Nanobody substitutions against a Deinococcus single-stranded DNA-binding protein

The surface this nanobody covers on Deinococcus single-stranded DNA-binding protein combines strands, a short loop and a helical stretch, with aromatic side chains lying beside acidic ones. All structures and outcomes described here are computed predictions rather than measurements.

Target sequence: MTQKPQQQPQTQFYLVGKVPVEWTEESDGSVTVRAFNPLLGGFVTDARYYGAVQFEDMGRVQRIDRAAFEQAVRELQAAYSVPA

Starting nanobody: QVQLQESGGGLVQPGGSLRLSCAASGSISRFSVVGWYRQPPGKQREWVATIMRNGNAIYADSVKGRFAISRDNAKNTVYLQMNDLKPEDTAVYYCNARRFLDKSWGQGTQVTVSS

Co-folded model of the target and the binder:
Amino acid sequence: MTQKPQQQPQTQFYLVGKVPVEWTEESDGSVTVRAFNPLLGGFVTDARYYGAVQFEDMGRVQRIDRAAFEQAVRELQAAYSVPA
Amino acid sequence: QVQLQESGGGLVQPGGSLRLSCAASGSISRFSVVGWYRQPPGKQREWVATIMRNGNAIYADSVKGRFAISRDNAKNTVYLQMNDLKPEDTAVYYCNARRFLDKSWGQGTQVTVSS
């Protein structure tokens, strides 16, 4: 059985409000959406982010680059790592 | 740019059903997602449902169990089957398709649920 090489996934990054979100369109026809929720300790999936990011409502959804996304995640990790 | 056109809207009594269609001018199977959004009178546009190219479907909580999204690639059309309609489902329904950064919207079709 010969596996074909998988195409590079195409990923876009967003802030939905203050929530960093990763949108990846996979070669197998799926779309993976991961939102960073520091209260749950990491990235989670949530159906609401599919709709929000697909539409890209200018008032609530901002497209960002990878560096800005990684910085937003680090800032949230630091903010929520402070003892409650 | 692929053009999208919605159809199937109309006036229906509460508890009734409608099927909306979103026909594409090109291959619908090339889009990573096709979704339905709605704008109720005087309110902001809200997400309803999305179907992925692999056939997976996801729904807003307010429509789960009542609406079903499906795709017919041979007809280049995505459908929204709406059952058990309620007055709060009254809205202009839009379809949207996305592939990477490319997005297309339809013109909208009116659905009115009233006694």

Numbering is sequential along each chain, not by an antibody scheme. Initially, the binder's framework covers target G51 and F55, CDR2 follows the target loop at G29, and CDR1 and CDR3 meet target W23, E25 and Q54. Each round makes substitutions in the parent, the best nanobody so far, which stays unchanged unless a variant outperforms it.

Problem 1. What does K103L, in CDR3, do to the starting design?

Solution. It brings a large predicted loss. Lysine forms a salt bridge with target E56, whereas uncharged leucine only grazes that residue. Binder R98 also loses its bridge to target E25. Charge pairing appears important on this acidic surface.

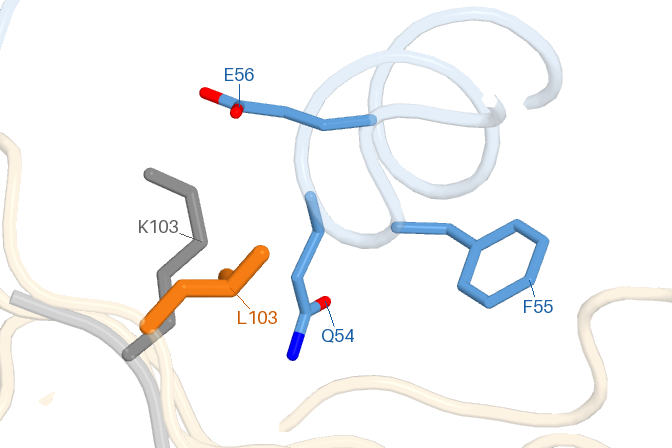
K103L beside target Q54, F55 and E56, with the old side chain gray, the new one orange and target residues blue. The close-ups each come from a single predicted structure, whose polar contacts are dashed; the description keeps to bonds found in a majority of the models.

Problem 2. How does N96K, also in CDR3, fare?

Solution. It underperforms in silico. Asparagine's hydrogen bonding to target Q54 gives way to packing on target F55 and a salt bridge with D57. Neighbouring contacts rearrange, and binder Y37 loses its hydrogen bond to the target F55 backbone, so the new bridge may not repay the disturbance.

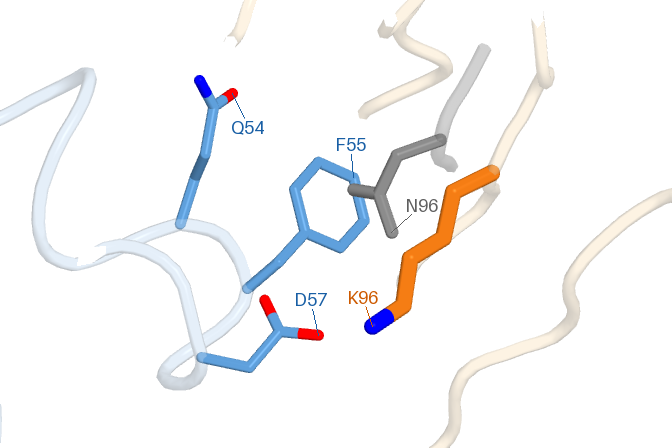
N96K with target Q54, F55 and D57.

Problem 3. What follows from R53S in CDR2 with F100I and L101I in CDR3?

Solution. The set is predicted to be strongly deleterious. In the parent, these positions touch target G29, Q10 and E25, and Q12 and R63, respectively. The variant cannot be placed reliably, so its contacts offer no explanation.

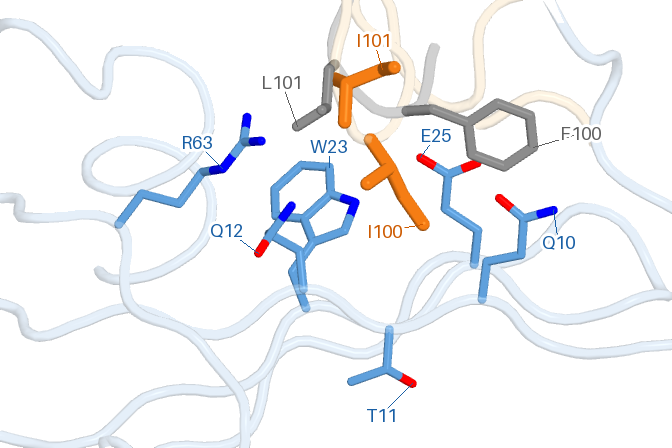
F100I and L101I near target Q10, Q12, E25 and R63.

Problem 4. Does L101V alone change the outcome?

Solution. Yes, it is a predicted loss. Leucine rests against target Q12 and R63, while valine keeps only the latter, presumably for lack of reach. The salt bridge from binder R98 to target E25 also disappears.

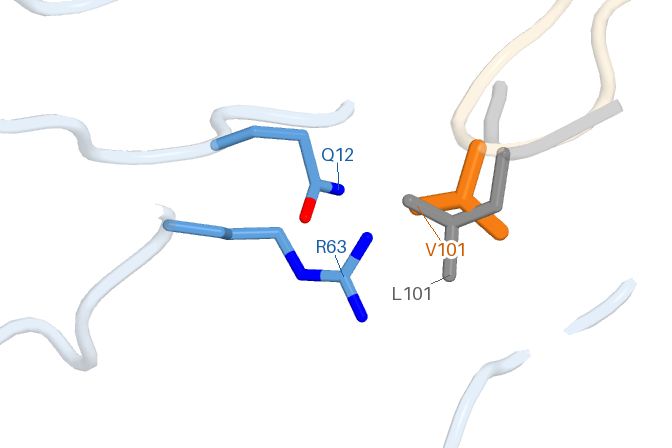
L101V with target Q12 and R63.

Problem 5. How do S32N, N54M and F100V, one in each CDR, perform together?

Solution. They underperform badly in silico. Binder positions 32 and 100 still hydrogen-bond to target E25, but methionine makes little contact, and binder positions 53 and 54 lose their backbone bonds to target G29. Release of that loop is a plausible cause, though no substitution is isolated.

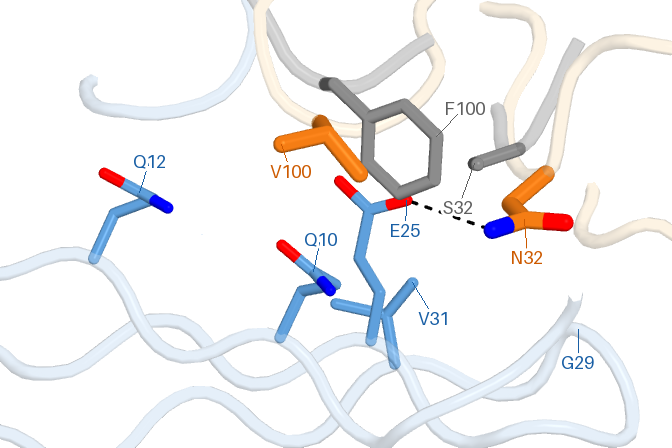
F100V and S32N near target Q10, E25 and G29.

Problem 6. What is the effect of V34M in CDR1 with R53I and I58V in CDR2?

Solution. The combination is predicted to be deleterious. Binder position 34 stays marginal, and V58 retains target Y50 while adding A47. However, binder positions 53 and 54 again lose their backbone bonds to target G29, suggesting that this pairing matters.

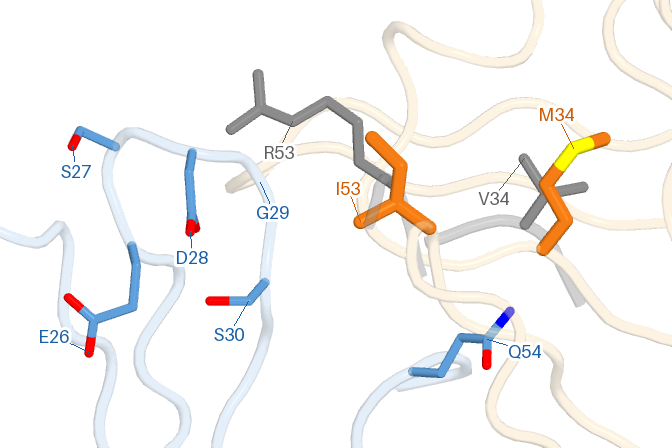
R53I and V34M with target D28, G29, S30 and Q54.

Problem 7. What happens with S32L and V33I in CDR1 plus F100L in CDR3?

Solution. A large predicted loss results, with no dependable model of the complex. Leucine cannot reproduce serine's side-chain hydrogen bond to target E25, and isoleucine might crowd valine's site against target W23, V31 and Q54. Both explanations are conjecture.

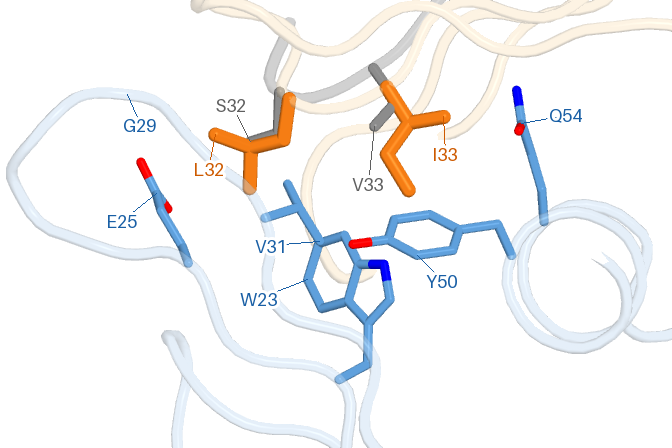
V33I and S32L near target W23, E25, V31 and Q54.

Problem 8. How does S32R fare by itself?

Solution. It is predicted to be strongly deleterious. Serine hydrogen-bonds to target E25, and arginine might seem a natural partner for that acid, yet no credible binding arrangement emerges. A nearby opposite charge is apparently not enough.

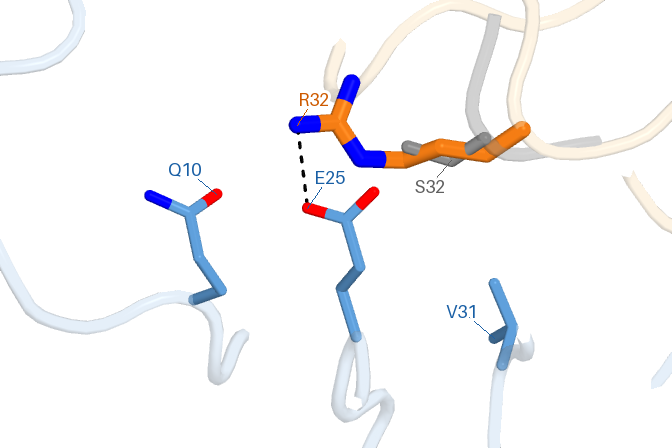
S32R with target Q10, E25 and V31.

Problem 9. What comes of I58V in CDR2 with F100G and K103R in CDR3?

Solution. This is a predicted gain, and all three substitutions enter the parent. Valine still contacts target Y50. Glycine gives up phenylalanine's packing but keeps the backbone hydrogen bond to target E25. Arginine preserves the salt bridge to target E56, although binder R98 loses its own, and adds hydrogen bonds to the target backbone at V53 and Q54. Its broad guanidinium group may help, but the credit cannot be divided.

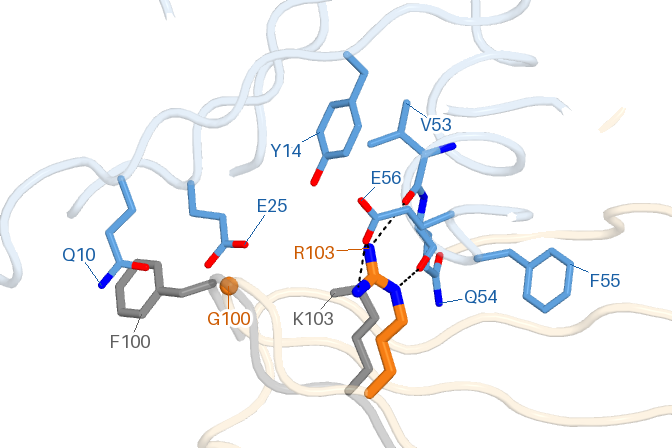
K103R and F100G near target E25, V53, Q54 and E56.

Problem 10. What does G35K in CDR1 do to this parent?

Solution. It causes a large predicted loss. Glycine only brushes target Q54, and the lysine variant has no trustworthy placement. There may be too little room for a long side chain.

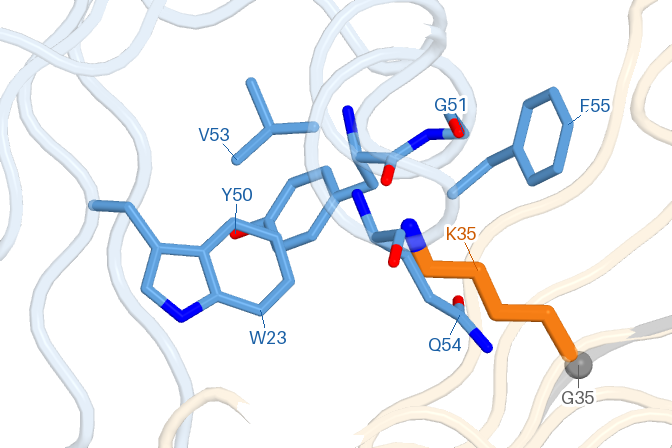
G35K laid onto the earlier design's pose, near target W23, Y50 and Q54.

Problem 11. How does V33N in CDR1, joined by V58I in CDR2 and G100L in CDR3, compare?

Solution. It falls far below the parent in silico. Isoleucine merely restores the starting residue, while asparagine puts an amide where valine meets hydrophobic target W23 and V31, and leucine adds bulk near target E25. With the complex too uncertain to interpret, the cause remains open.

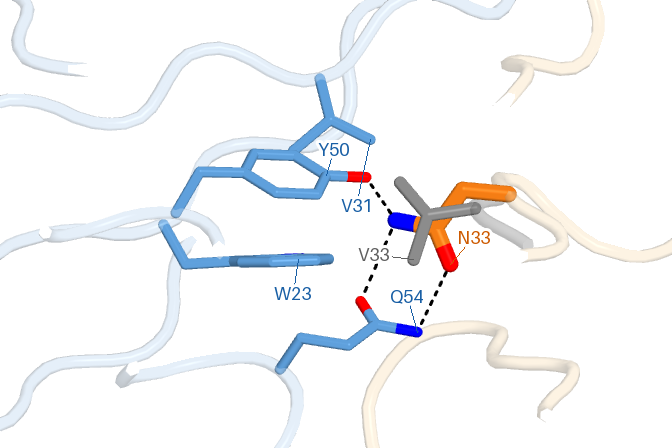
V33N with target W23, V31, Y50 and Q54.

Problem 12. Does R98K in CDR3 make a difference?

Solution. It is predicted to be beneficial and joins the parent. Lysine keeps the packing against target W23 and Q54 and the hydrogen bond to Y14, while trading a bond to the target V53 backbone for one to Q12. Binder Y37 regains contact with target Q54. The slimmer cation may fit more easily.

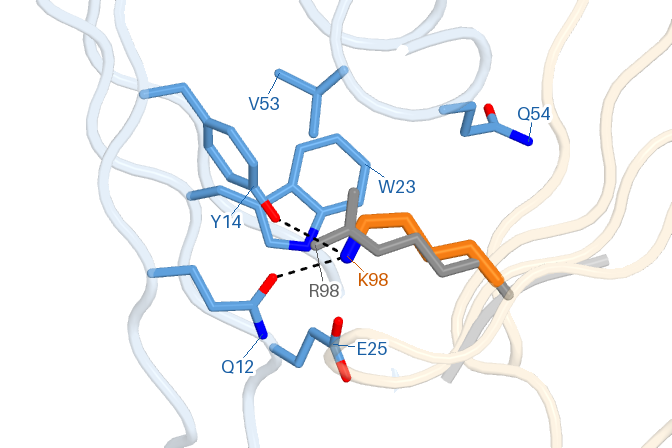
R98K with target Q12, Y14, W23 and Q54.

Problem 13. How does N96K behave in the updated CDR3?

Solution. It is again a predicted loss. Asparagine's hydrogen bond to target Q54 is replaced by one to that residue's backbone, and lysine pairs with target D57. As in round 2, binder Y37 loses its bond to the target F55 backbone, a cost that may go uncompensated here.

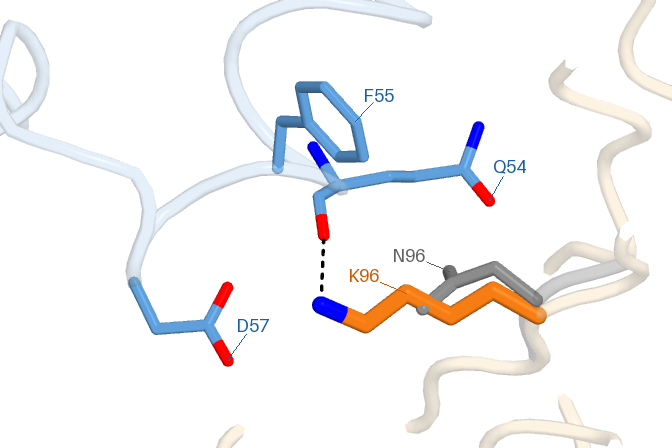
N96K beside target Q54, F55 and D57.

Problem 14. What do G35I, N54K and R103Q, spread across the CDRs, produce?

Solution. They produce a large predicted loss. Lysine gains a salt bridge to target D28, but glutamine forfeits the one to target E56, and isoleucine makes scant contact. Binder V33 and T50 also let go of target Q54. Losses along the helical stretch probably outweigh the added loop contact.

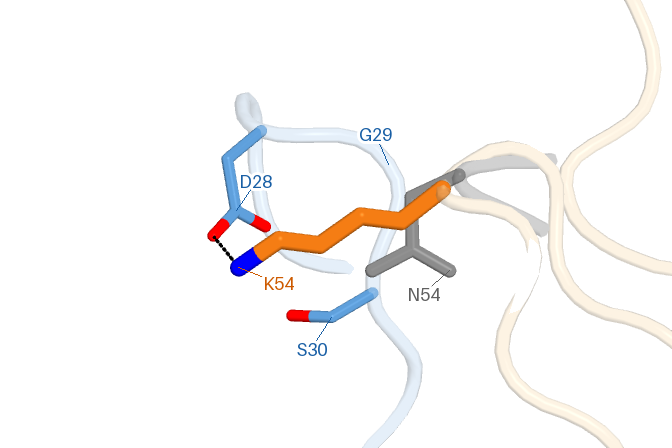
N54K with target D28, G29 and S30.

Problem 15. What is the result of M52K in CDR2?

Solution. The variant underperforms in silico. Methionine lies against target S30, V31 and Y50. Lysine drops the first contact but hydrogen-bonds to target Y50 and the V31 backbone. Those bonds may not offset the cost of partly burying a charge.

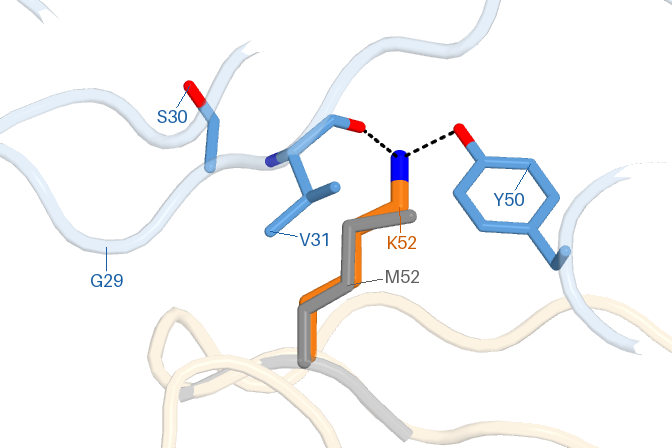
M52K with target S30, V31 and Y50.

Problem 16. How does S32Y in CDR1 compare with the parent?

Solution. It is predicted to be roughly neutral and is not kept. Tyrosine loses serine's hydrogen bond to target E25 but spreads across target E25, G29 and V31, apparently an even exchange. Size alone therefore seems not to explain round 8.

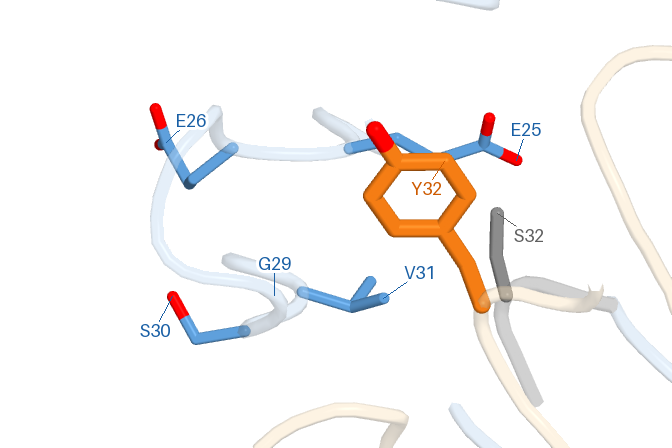
S32Y with target E25, G29 and V31.

Problem 17. What follows from M52N and R53T in CDR2 with R103F in CDR3?

Solution. The predicted loss is large, and the variant's position on the target is unresolved. Phenylalanine cannot replace arginine's salt bridge to target E56, and asparagine offers less nonpolar surface to target V31 and Y50. Either could contribute.

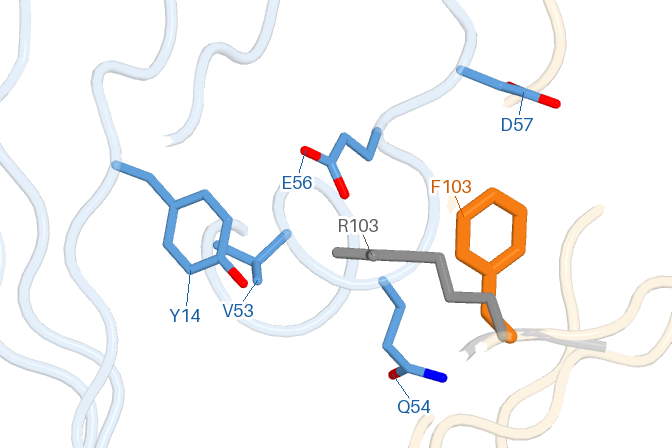
R103F laid onto the earlier design's pose, near target Q54, E56 and D57.

Problem 18. What happens when V33T and G35S in CDR1 accompany N96K in CDR3?

Solution. The trio outperforms the parent in silico and is carried forward. Threonine retains packing on target W23 and V31, serine adds a hydrogen bond to target Q54, and lysine bonds to that residue's backbone and bridges to target D57. Binder Q44 and R45 gain contacts with target R60, although binder Y37 and T50 lose hydrogen bonds.

N96K alone is deleterious in this same parent, so one or both CDR1 substitutions make the difference. Serine may take over asparagine's role at target Q54, but this round does not separate it from threonine.

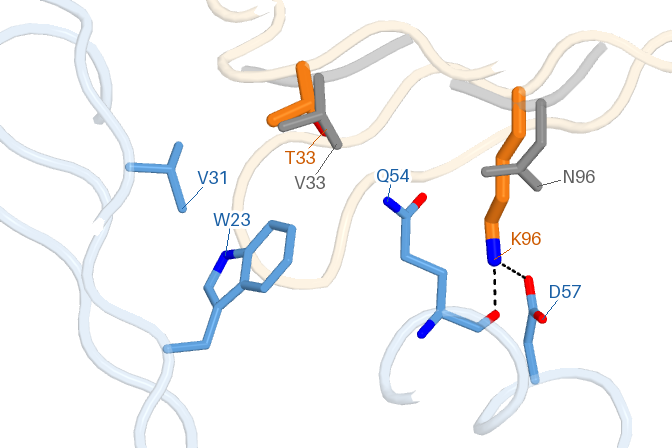
V33T and N96K with target W23, V31, Q54 and D57.

Problem 19. What does T50L in CDR2 do?

Solution. It is about neutral in silico, so threonine stays. In this parent, threonine hardly reaches the target. Leucine gains packing against target Y50, but binder R103 loses a salt bridge to target D57, and the effects may cancel.

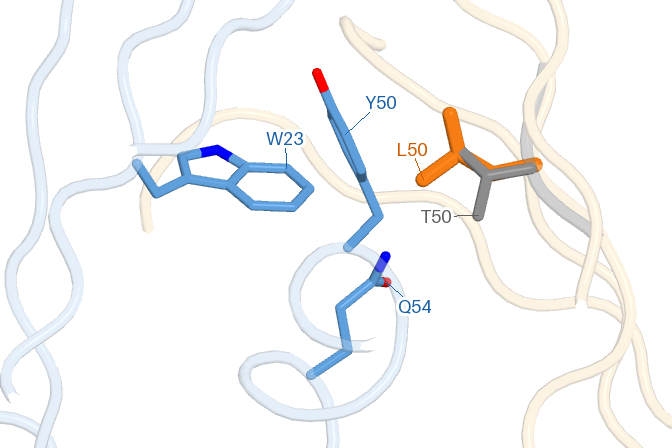
T50L with target W23, Y50 and Q54.

The best design overall comes from round 18. It carries V33T, G35S, I58V, N96K, R98K, F100G and K103R, far outperforms the start in silico, and has a confidently modelled interface.

Final nanobody: QVQLQESGGGLVQPGGSLRLSCAASGSISRFSTVSWYRQPPGKQREWVATIMRNGNAVYADSVKGRFAISRDNAKNTVYLQMNDLKPEDTAVYYCKAKRGLDRSWGQGTQVTVSS

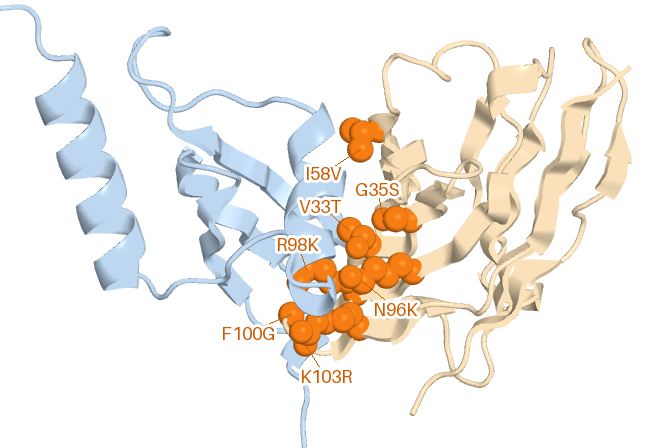
The whole final complex, with the target pale blue, the binder pale orange and side chains that differ from the start as orange spheres.

The predictions favor a binder that meets the acidic target residues E56 and D57 with positive charge: arginine at 103, and lysine at 96 when accompanied by T33 and S35. Around target W23 and Q54, they favor compact side chains at binder positions 33 and 35 and lysine over arginine at 98. Binder M52 and L101 supply nonpolar packing, while framework residues Y37, R45, W47 and W105 cover the helical stretch.

Backbone bonds also carry the modelled interface, from binder positions 53 and 54 to target G29 and from position 100, where glycine suffices, to target E25. Binder position 32 accepts serine or tyrosine, and 50 accepts threonine or leucine. The predictions argue against removing the charge at 103, shortening 101 to valine, placing lysine at 35 or 52 or arginine at 32, and combining substitutions that unfasten CDR2 from the target loop.